# Designing a minibinder against chemotaxis protein CheC

Target, CheC from Acidihalobacter: MNAAEMQVFVDATTHYFTQSTGLEAEVHAPYLSDTEVPDIFDYTGVISVVGEFRGCIYFSAPRAMMRHLLIEMGEQNHSDDYLLDMIGEIANTLSGNARRYFGPEFIISVPVSLKGELTDIRPPSDLRPYVIPVRWKSYRSVLVICVERG

Starting binder: GLSPEERAERALERFRRVAREEYAERISDENLERFIRGARELIREAREAPDTPESRRRLSRELNRLLRKYGVPPIVVTPEFPDVQAVFTPKR

This is the structural model for those sequences.
């Protein structure tokens, strides 16, 4: 995938935060990472992509951001189960919105939701991931796209 | 081609192999096999489920619970095995 295609994810992310919270997120310009494991935060939602595409998409955010998102959505339960559900739902929504652009052969999995630092998330070794920094309120988070046409 | 059942079994076998080769110190053979048994059941549920946001959330919750219950490293999400995670997804 290329930098122009990353605009689809930038737009999807901007739309998600505005629609879900009423507040705009600052979605920064996508860049290619040289590291095989980009920086992640406390919670990570991971989507596998299959079909005419192959790879993964993940969204990672601090616990405080995830709690604040639940508050904005009127959810009073802030247990790890609810935070894990939320990070997975974000990953699913961002990936699903991109499907309109990439077509029906952009097939996304159900998300896996992870807590804590994870040395086990490994982008395909022959792909450089695109990193899309996302700031919502004072929180920093990241959307990582490591997908190729298969 | 392969039937859906055959694709799922091949995905689980690839998962077993990677878990034993790369994560042997993090998961016992016993817990790995318990995860695989639970995963087979979840895959059958996914085949019967409608492709709705609600079903996707339920299947995601169950997959995550299985991973945590048996101490499985999240290798199901590695780029080398995207087909493994896909087998837990409702068919369209």
């Amino acid at each position: 995938m290329n930098a122009a295609e990353m605009q689809v994810f930038v737009d999807a992310t901007t739309h998600y935060f505005t629609q879900s919270t009423g507040l705009e997120a600052e979605v920064h310009a996508p860049y290619l990472s040289d590291t095989e494991v980009p920086d992640i935060f406390d919670y990570t939602g991971v989507i596998s992509v299959v079909g005419e595409f192959r790879g993964c998409i993940y969204f990672s955010a601090p616990r405080a951001m995830m709690r604040h998102l639940l508050i904005e959505m009127g959810e009073q339960n802030h247990s790890d189960d609810y935070l894990l559900d939320m990070i997975g739902e974000i990953a699913n929504t961002l990936s699903g919105n991109a499907r309109r652009y990439f077509g029906p052969e952009f097939i996304i999995s159900v998300p896996v939701s992870l807590k804590g630092e994870l040395t086990d998330i490994r982008p395909p070794s022959d792909l450089r991931p695109y990193v899309i920094p996302v700031r919502w309120k004072s929180y920093r988070s990241v959307l990582v796209i490591c997908v190729e046409r298969g | 081609g392969l039937s859906p059942e055959e694709r799922a079994e091949r995905a689980l076998e690839r998962f077993r192999r990677v878990a034993r080769e790369e994560y042997a110190e993090r998961i016992s053979d016993e817990n790995l096999e318990r995860f695989i048994r639970g995963a087979r059941e979840l895959i059958r549920e996914a085949r019967e489920a409608p492709d709705t946001p609600e079903s996707r959330r339920r299947l995601s919750r169950e997959l995550n619970r299985l991973l945590r219950k048996y101490g499985v490293p999240p290798i199901v999400v590695t780029p080398e095995f995207p087909d493994v995670q896909a087998v837990f997804t409702p068919k369209r």

All structures and binding changes described here are computed predictions, not laboratory observations.

## Trial 1: R56->H/S60->Y/P79->Y/P82->E

Problem. What do these changes in binder helices 3 and 4 do to the starting design?

Solution. Predicted affinity falls, so the start remains the incumbent. H56 loses arginine's hydrogen bonds to target N92 and S109, Y60 loses serine's to the target P111 backbone, and Y79 gives up target P123 and P124. The binder shifts, and no single change can be blamed.

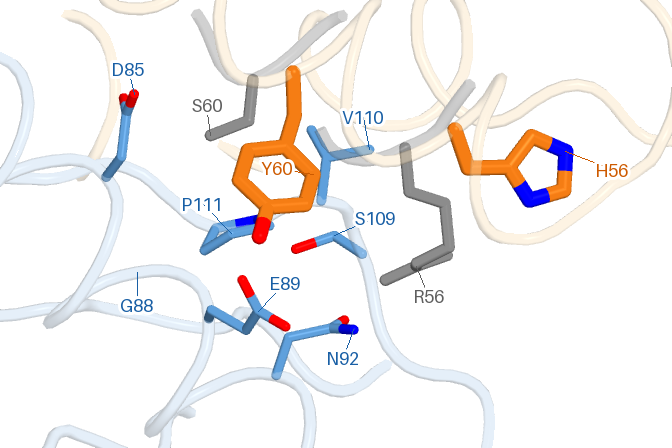
S60->Y and R56->H near target N92, V110 and P111, with old side chains gray, new ones orange and target residues blue. Here and below, any dashes link polar atoms that lie close in one sampled model; the discussion ignores those that don't recur across predictions.

## Trial 2: S60->F

Problem. How does phenylalanine alone fare at this helix 3 position?

Solution. The predicted effect is strongly negative. The ring reaches target D85 and G88 but cannot replace serine's hydrogen bond to the target P111 backbone. The binder moves and its L63 leaves target V112, suggesting too little room.

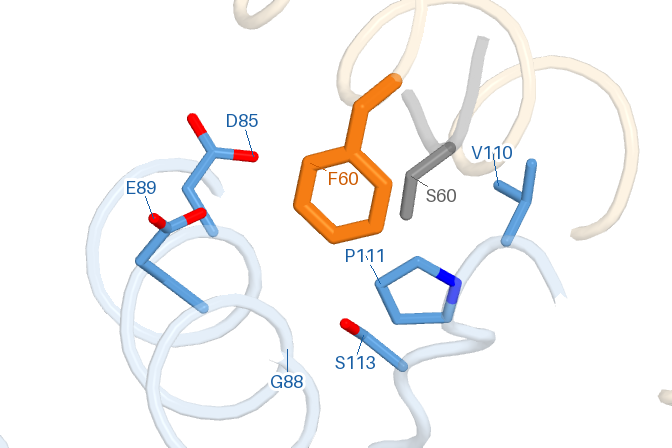
S60->F beside target D85, G88, V110 and P111.

## Trial 3: P82->F

Problem. What happens when phenylalanine replaces this helix 4 proline?

Solution. Predicted affinity rises, and the change is kept. Proline rested against target V50, whereas F82 meets target V46 and C56 and hydrogen-bonds through its backbone to target S48. Burying the ring probably outweighs lost contacts with target D120.

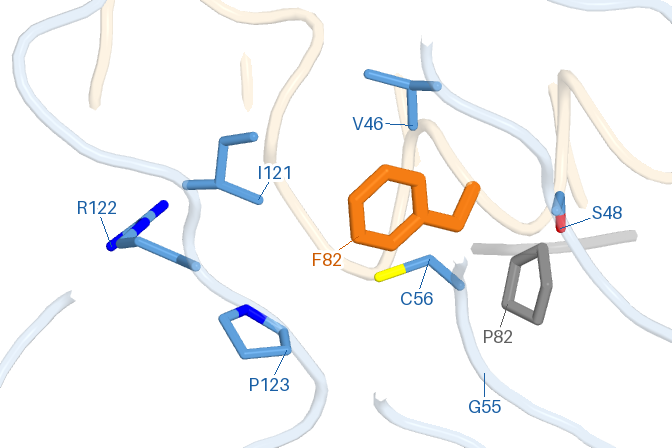
P82->F among target V46, S48 and C56.

## Trial 4: P74->R

Problem. Does a positive charge at this binder loop position matter?

Solution. Predicted affinity holds steady, and the incumbent stays. Proline only grazes target E117, and arginine finds no lasting partner.

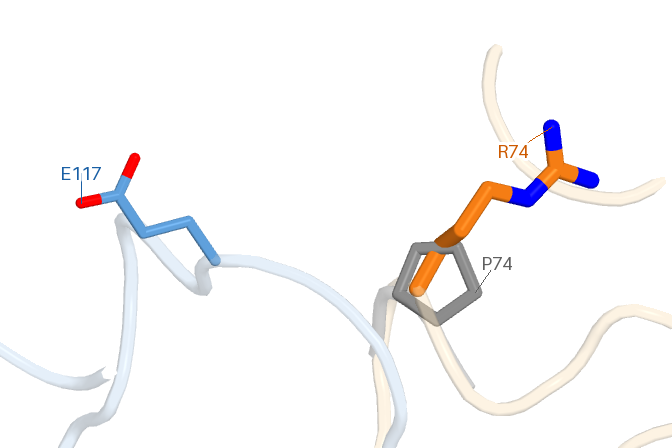
P74->R near target E117.

## Trial 5: R92->V

Problem. What follows from ending the binder with valine?

Solution. The predicted effect is neutral, so R92 stays. Valine removes a like charge near target R99 but also the packing against it, while binder R57 loses its salt bridge to target E89. These effects may cancel.

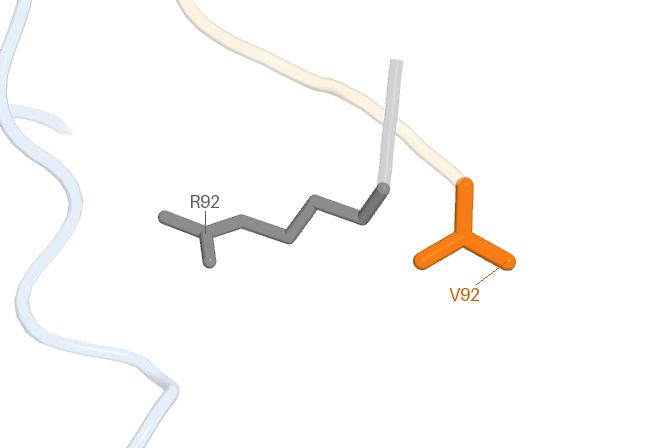
R92->V, with the old binder overlaid on the new pose.

## Trial 6: E22->W/S60->Y/R68->N/T78->D

Problem. How does the incumbent take these changes to helix 1, helix 3 and a loop?

Solution. Predicted affinity falls steeply, and the binder cannot be placed reliably. Previously, binder E22 paired with target R122, S60 bonded to target P111, and R68 touched target L84. A ring at 60 is again suspect, though not isolated here.

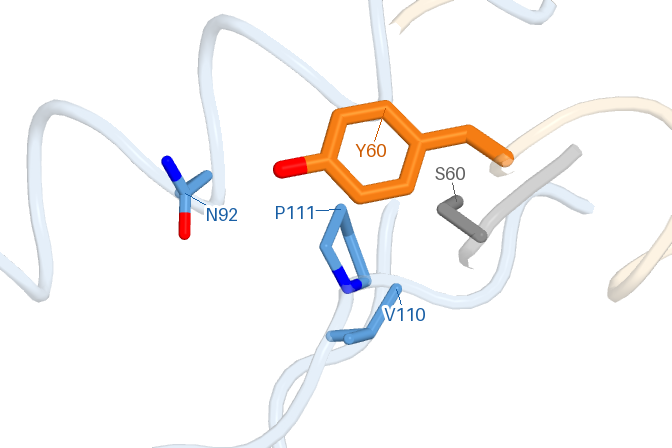
S60->Y near target N92, V110 and P111.

## Trial 7: Y23->R/L59->P/L67->F/P90->Q

Problem. What comes of changing two helix 3 leucines and two loop residues?

Solution. A large negative effect is predicted, with no dependable binding arrangement. In the incumbent, Y23 hydrogen-bonds to target R122, L59 and P90 cover target V110, and L67 covers target V112. Proline may disrupt helix 3, but any of the changes could contribute.

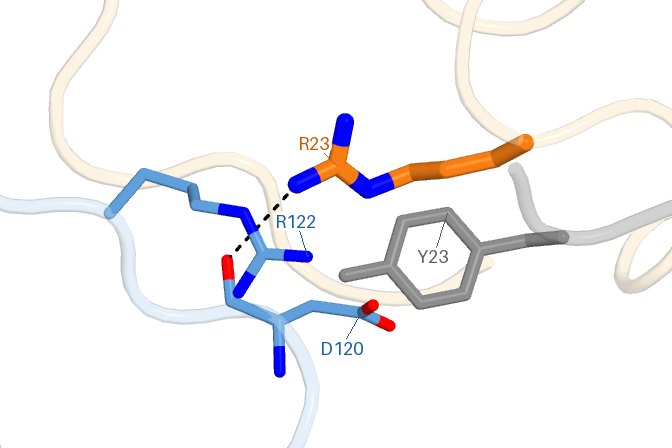
Y23->R near target D120 and R122.

## Trial 8: V77->N

Problem. How does a polar amide compare with valine in the loop before helix 4?

Solution. Predicted affinity falls sharply. Valine nestles against target L118, D120 and I121 and pairs backbones with target R122. Asparagine instead meets target G55 as the binder shifts. The nonpolar side chain apparently anchors this loop.

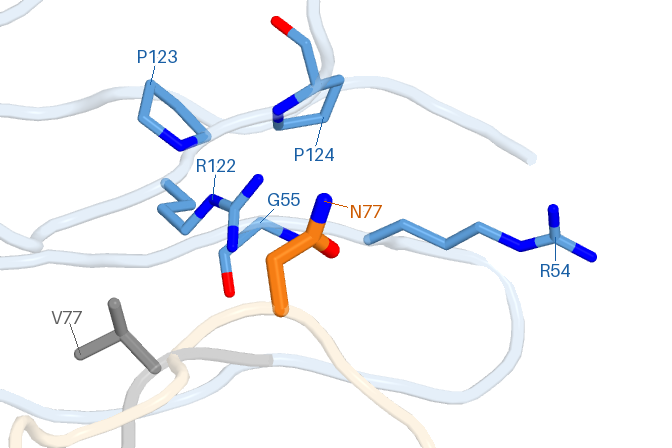
V77->N near target G55 and R122, with the old binder overlaid on the new pose.

## Trial 9: Q85->F

Problem. What does phenylalanine do in place of this helix 4 glutamine?

Solution. Its predicted effect is strongly negative. Glutamine's hydrogen bonds to target V46, S109 and V110 vanish, and the ring touches only target V112. Binder V77 also loses its backbone bond to target R122. The rigid ring probably fits poorly.

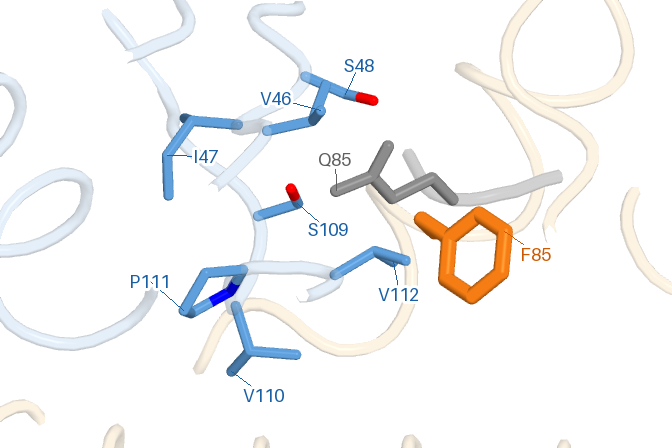
Q85->F beside target V46, S109 and V112.

## Trial 10: Q85->L

Problem. What does leucine do at the same position?

Solution. Predicted affinity rises, and L85 joins the incumbent. Leucine also forfeits the hydrogen bonds, yet settles against target V46, I47, S48, S109 and V112. Set beside phenylalanine, this suggests that nonpolar packing can replace polar bonds when the shape fits.

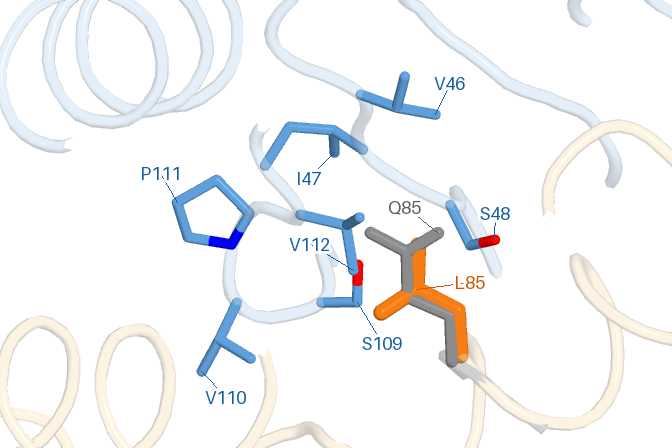
Q85->L among target V46, I47, S48 and V112.

## Trial 11: V76->F/V77->K/P79->F/F82->Y

Problem. How do larger side chains fare in helix 4 and the preceding loop?

Solution. The predicted effect is negative. K77 gains a salt bridge to target D120 but abandons target L118 and I121. Y82 bonds to the target R122 backbone but leaves target V46 and I121. Although F76 and F79 find new partners, lost nonpolar packing may dominate this combination.

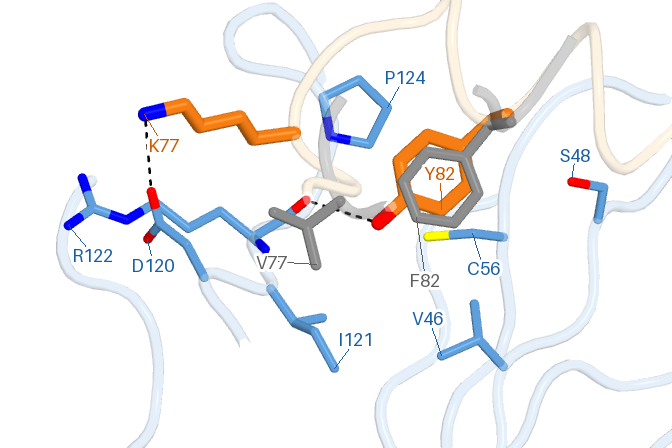
F82->Y and V77->K near target C56, D120 and R122.

## Trial 12: P73->D

Problem. Does a negative charge in that binder loop matter?

Solution. Predicted affinity is essentially unchanged, and P73 stays. Either residue merely brushes target L114. A new salt bridge between binder R92 and target E105 brings no evident benefit.

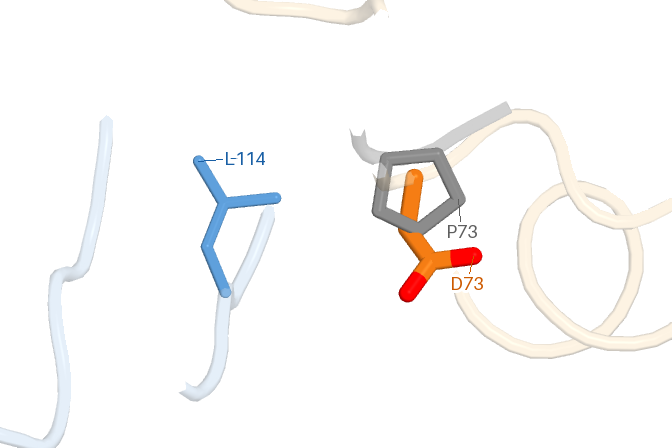
P73->D near target L114.

## Trial 13: L59->G

Problem. What results from glycine at this helix 3 position?

Solution. There is a large fall in predicted affinity. Contact with target V110 disappears, the binder moves, and its R56 loses hydrogen bonds to target N92 and I108. Leucine likely both covers the target and steadies the helix, which flexible glycine does poorly.

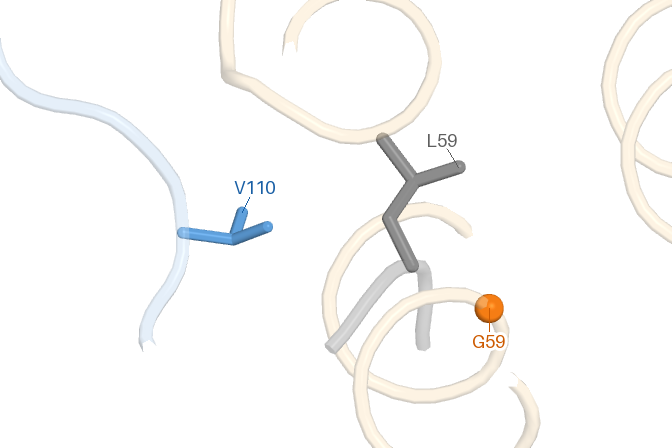
L59->G beside target V110.

## Trial 14: F82->P

Problem. With L85 in place, what does restoring this helix 4 proline do?

Solution. Predicted affinity falls a long way. The backbone bond to target S48 survives, but packing against target V46, C56 and I121 through P124 is gone. This points to the ring as the source of F82's value.

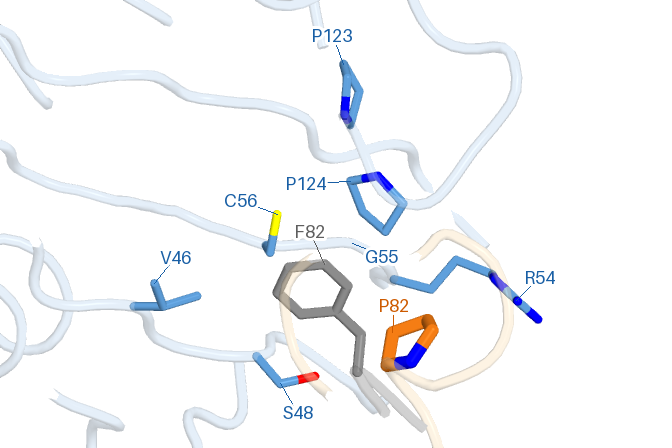
F82->P among target V46, S48 and C56.

## Trial 15: P73->D/P74->R/V76->P/V77->I

Problem. What happens when these changes reshape the loop before helix 4?

Solution. The predicted effect is positive, and all four are kept. P76 lies against target D120 and R122, whereas valine touched target L114. I77 now covers L114, retains target I121 and adds a backbone bond to target D120. The changes at 73 and 74 were each neutral earlier, so 76 and 77 are likelier contributors, though neither is isolated.

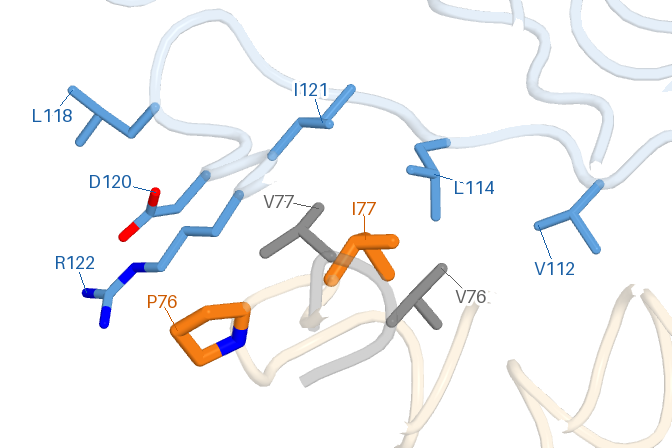
V77->I and V76->P near target L114, D120, I121 and R122.

## Trial 16: P76->V/L85->R/A86->G/T89->V

Problem. How do these changes in helix 4 and its flanking loops fare?

Solution. Predicted affinity falls, and the incumbent stands. V76 loses hold of target D120 and R122, and R85 trades leucine's broad packing for a hydrogen bond to target S48. G86 and V89 alter contacts little. Charge in a largely nonpolar site is a plausible but unproven cause.

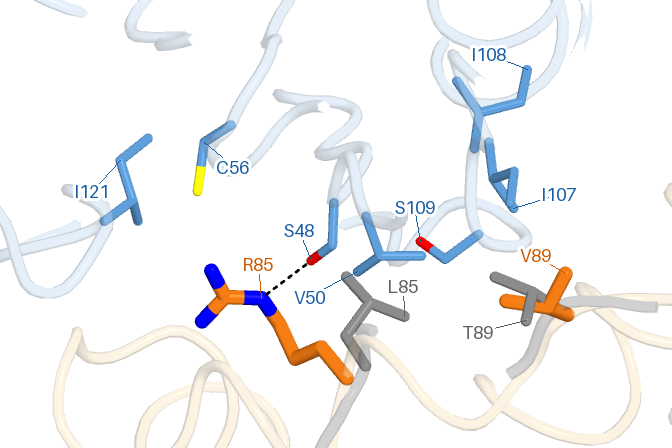
L85->R and T89->V near target S48, I107 and S109.

## What CheC wants from a binder

The best design comes from trial 15 and carries P73->D/P74->R/V76->P/V77->I/P82->F/Q85->L. Its predicted affinity is far above the start's, and its interface is modelled with confidence.

Final binder: GLSPEERAERALERFRRVAREEYAERISDENLERFIRGARELIREAREAPDTPESRRRLSRELNRLLRKYGVDRIPITPEFFDVLAVFTPKR

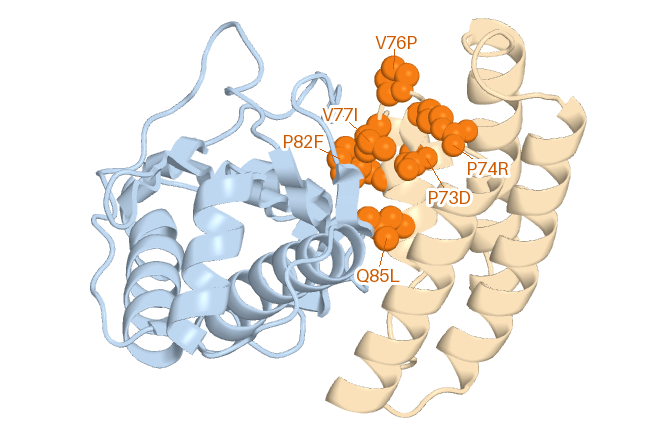
The final complex, with the target pale blue, the binder pale orange and side chains that differ from the start as orange spheres.

The predictions favor well-fitted nonpolar side chains against the target's strands: phenylalanine at binder 82 on target V46, C56 and I121, and leucine at binder 85 between target V46 and V112. At binder 77 they favor valine or isoleucine, with the backbone paired to the target loop around R122.

In helix 3, they favor keeping a small hydrogen-bonding serine at 60 against target P111 and leucine at 59. The best design also retains R56, reaching target N92, and L63, N64 and L67 around target V112.

They disfavor rings at binder 60 or 85, glycine at 59, asparagine at 77 and proline at 82. Single changes of charge at the binder's peripheral positions 73, 74 and 92 make little predicted difference.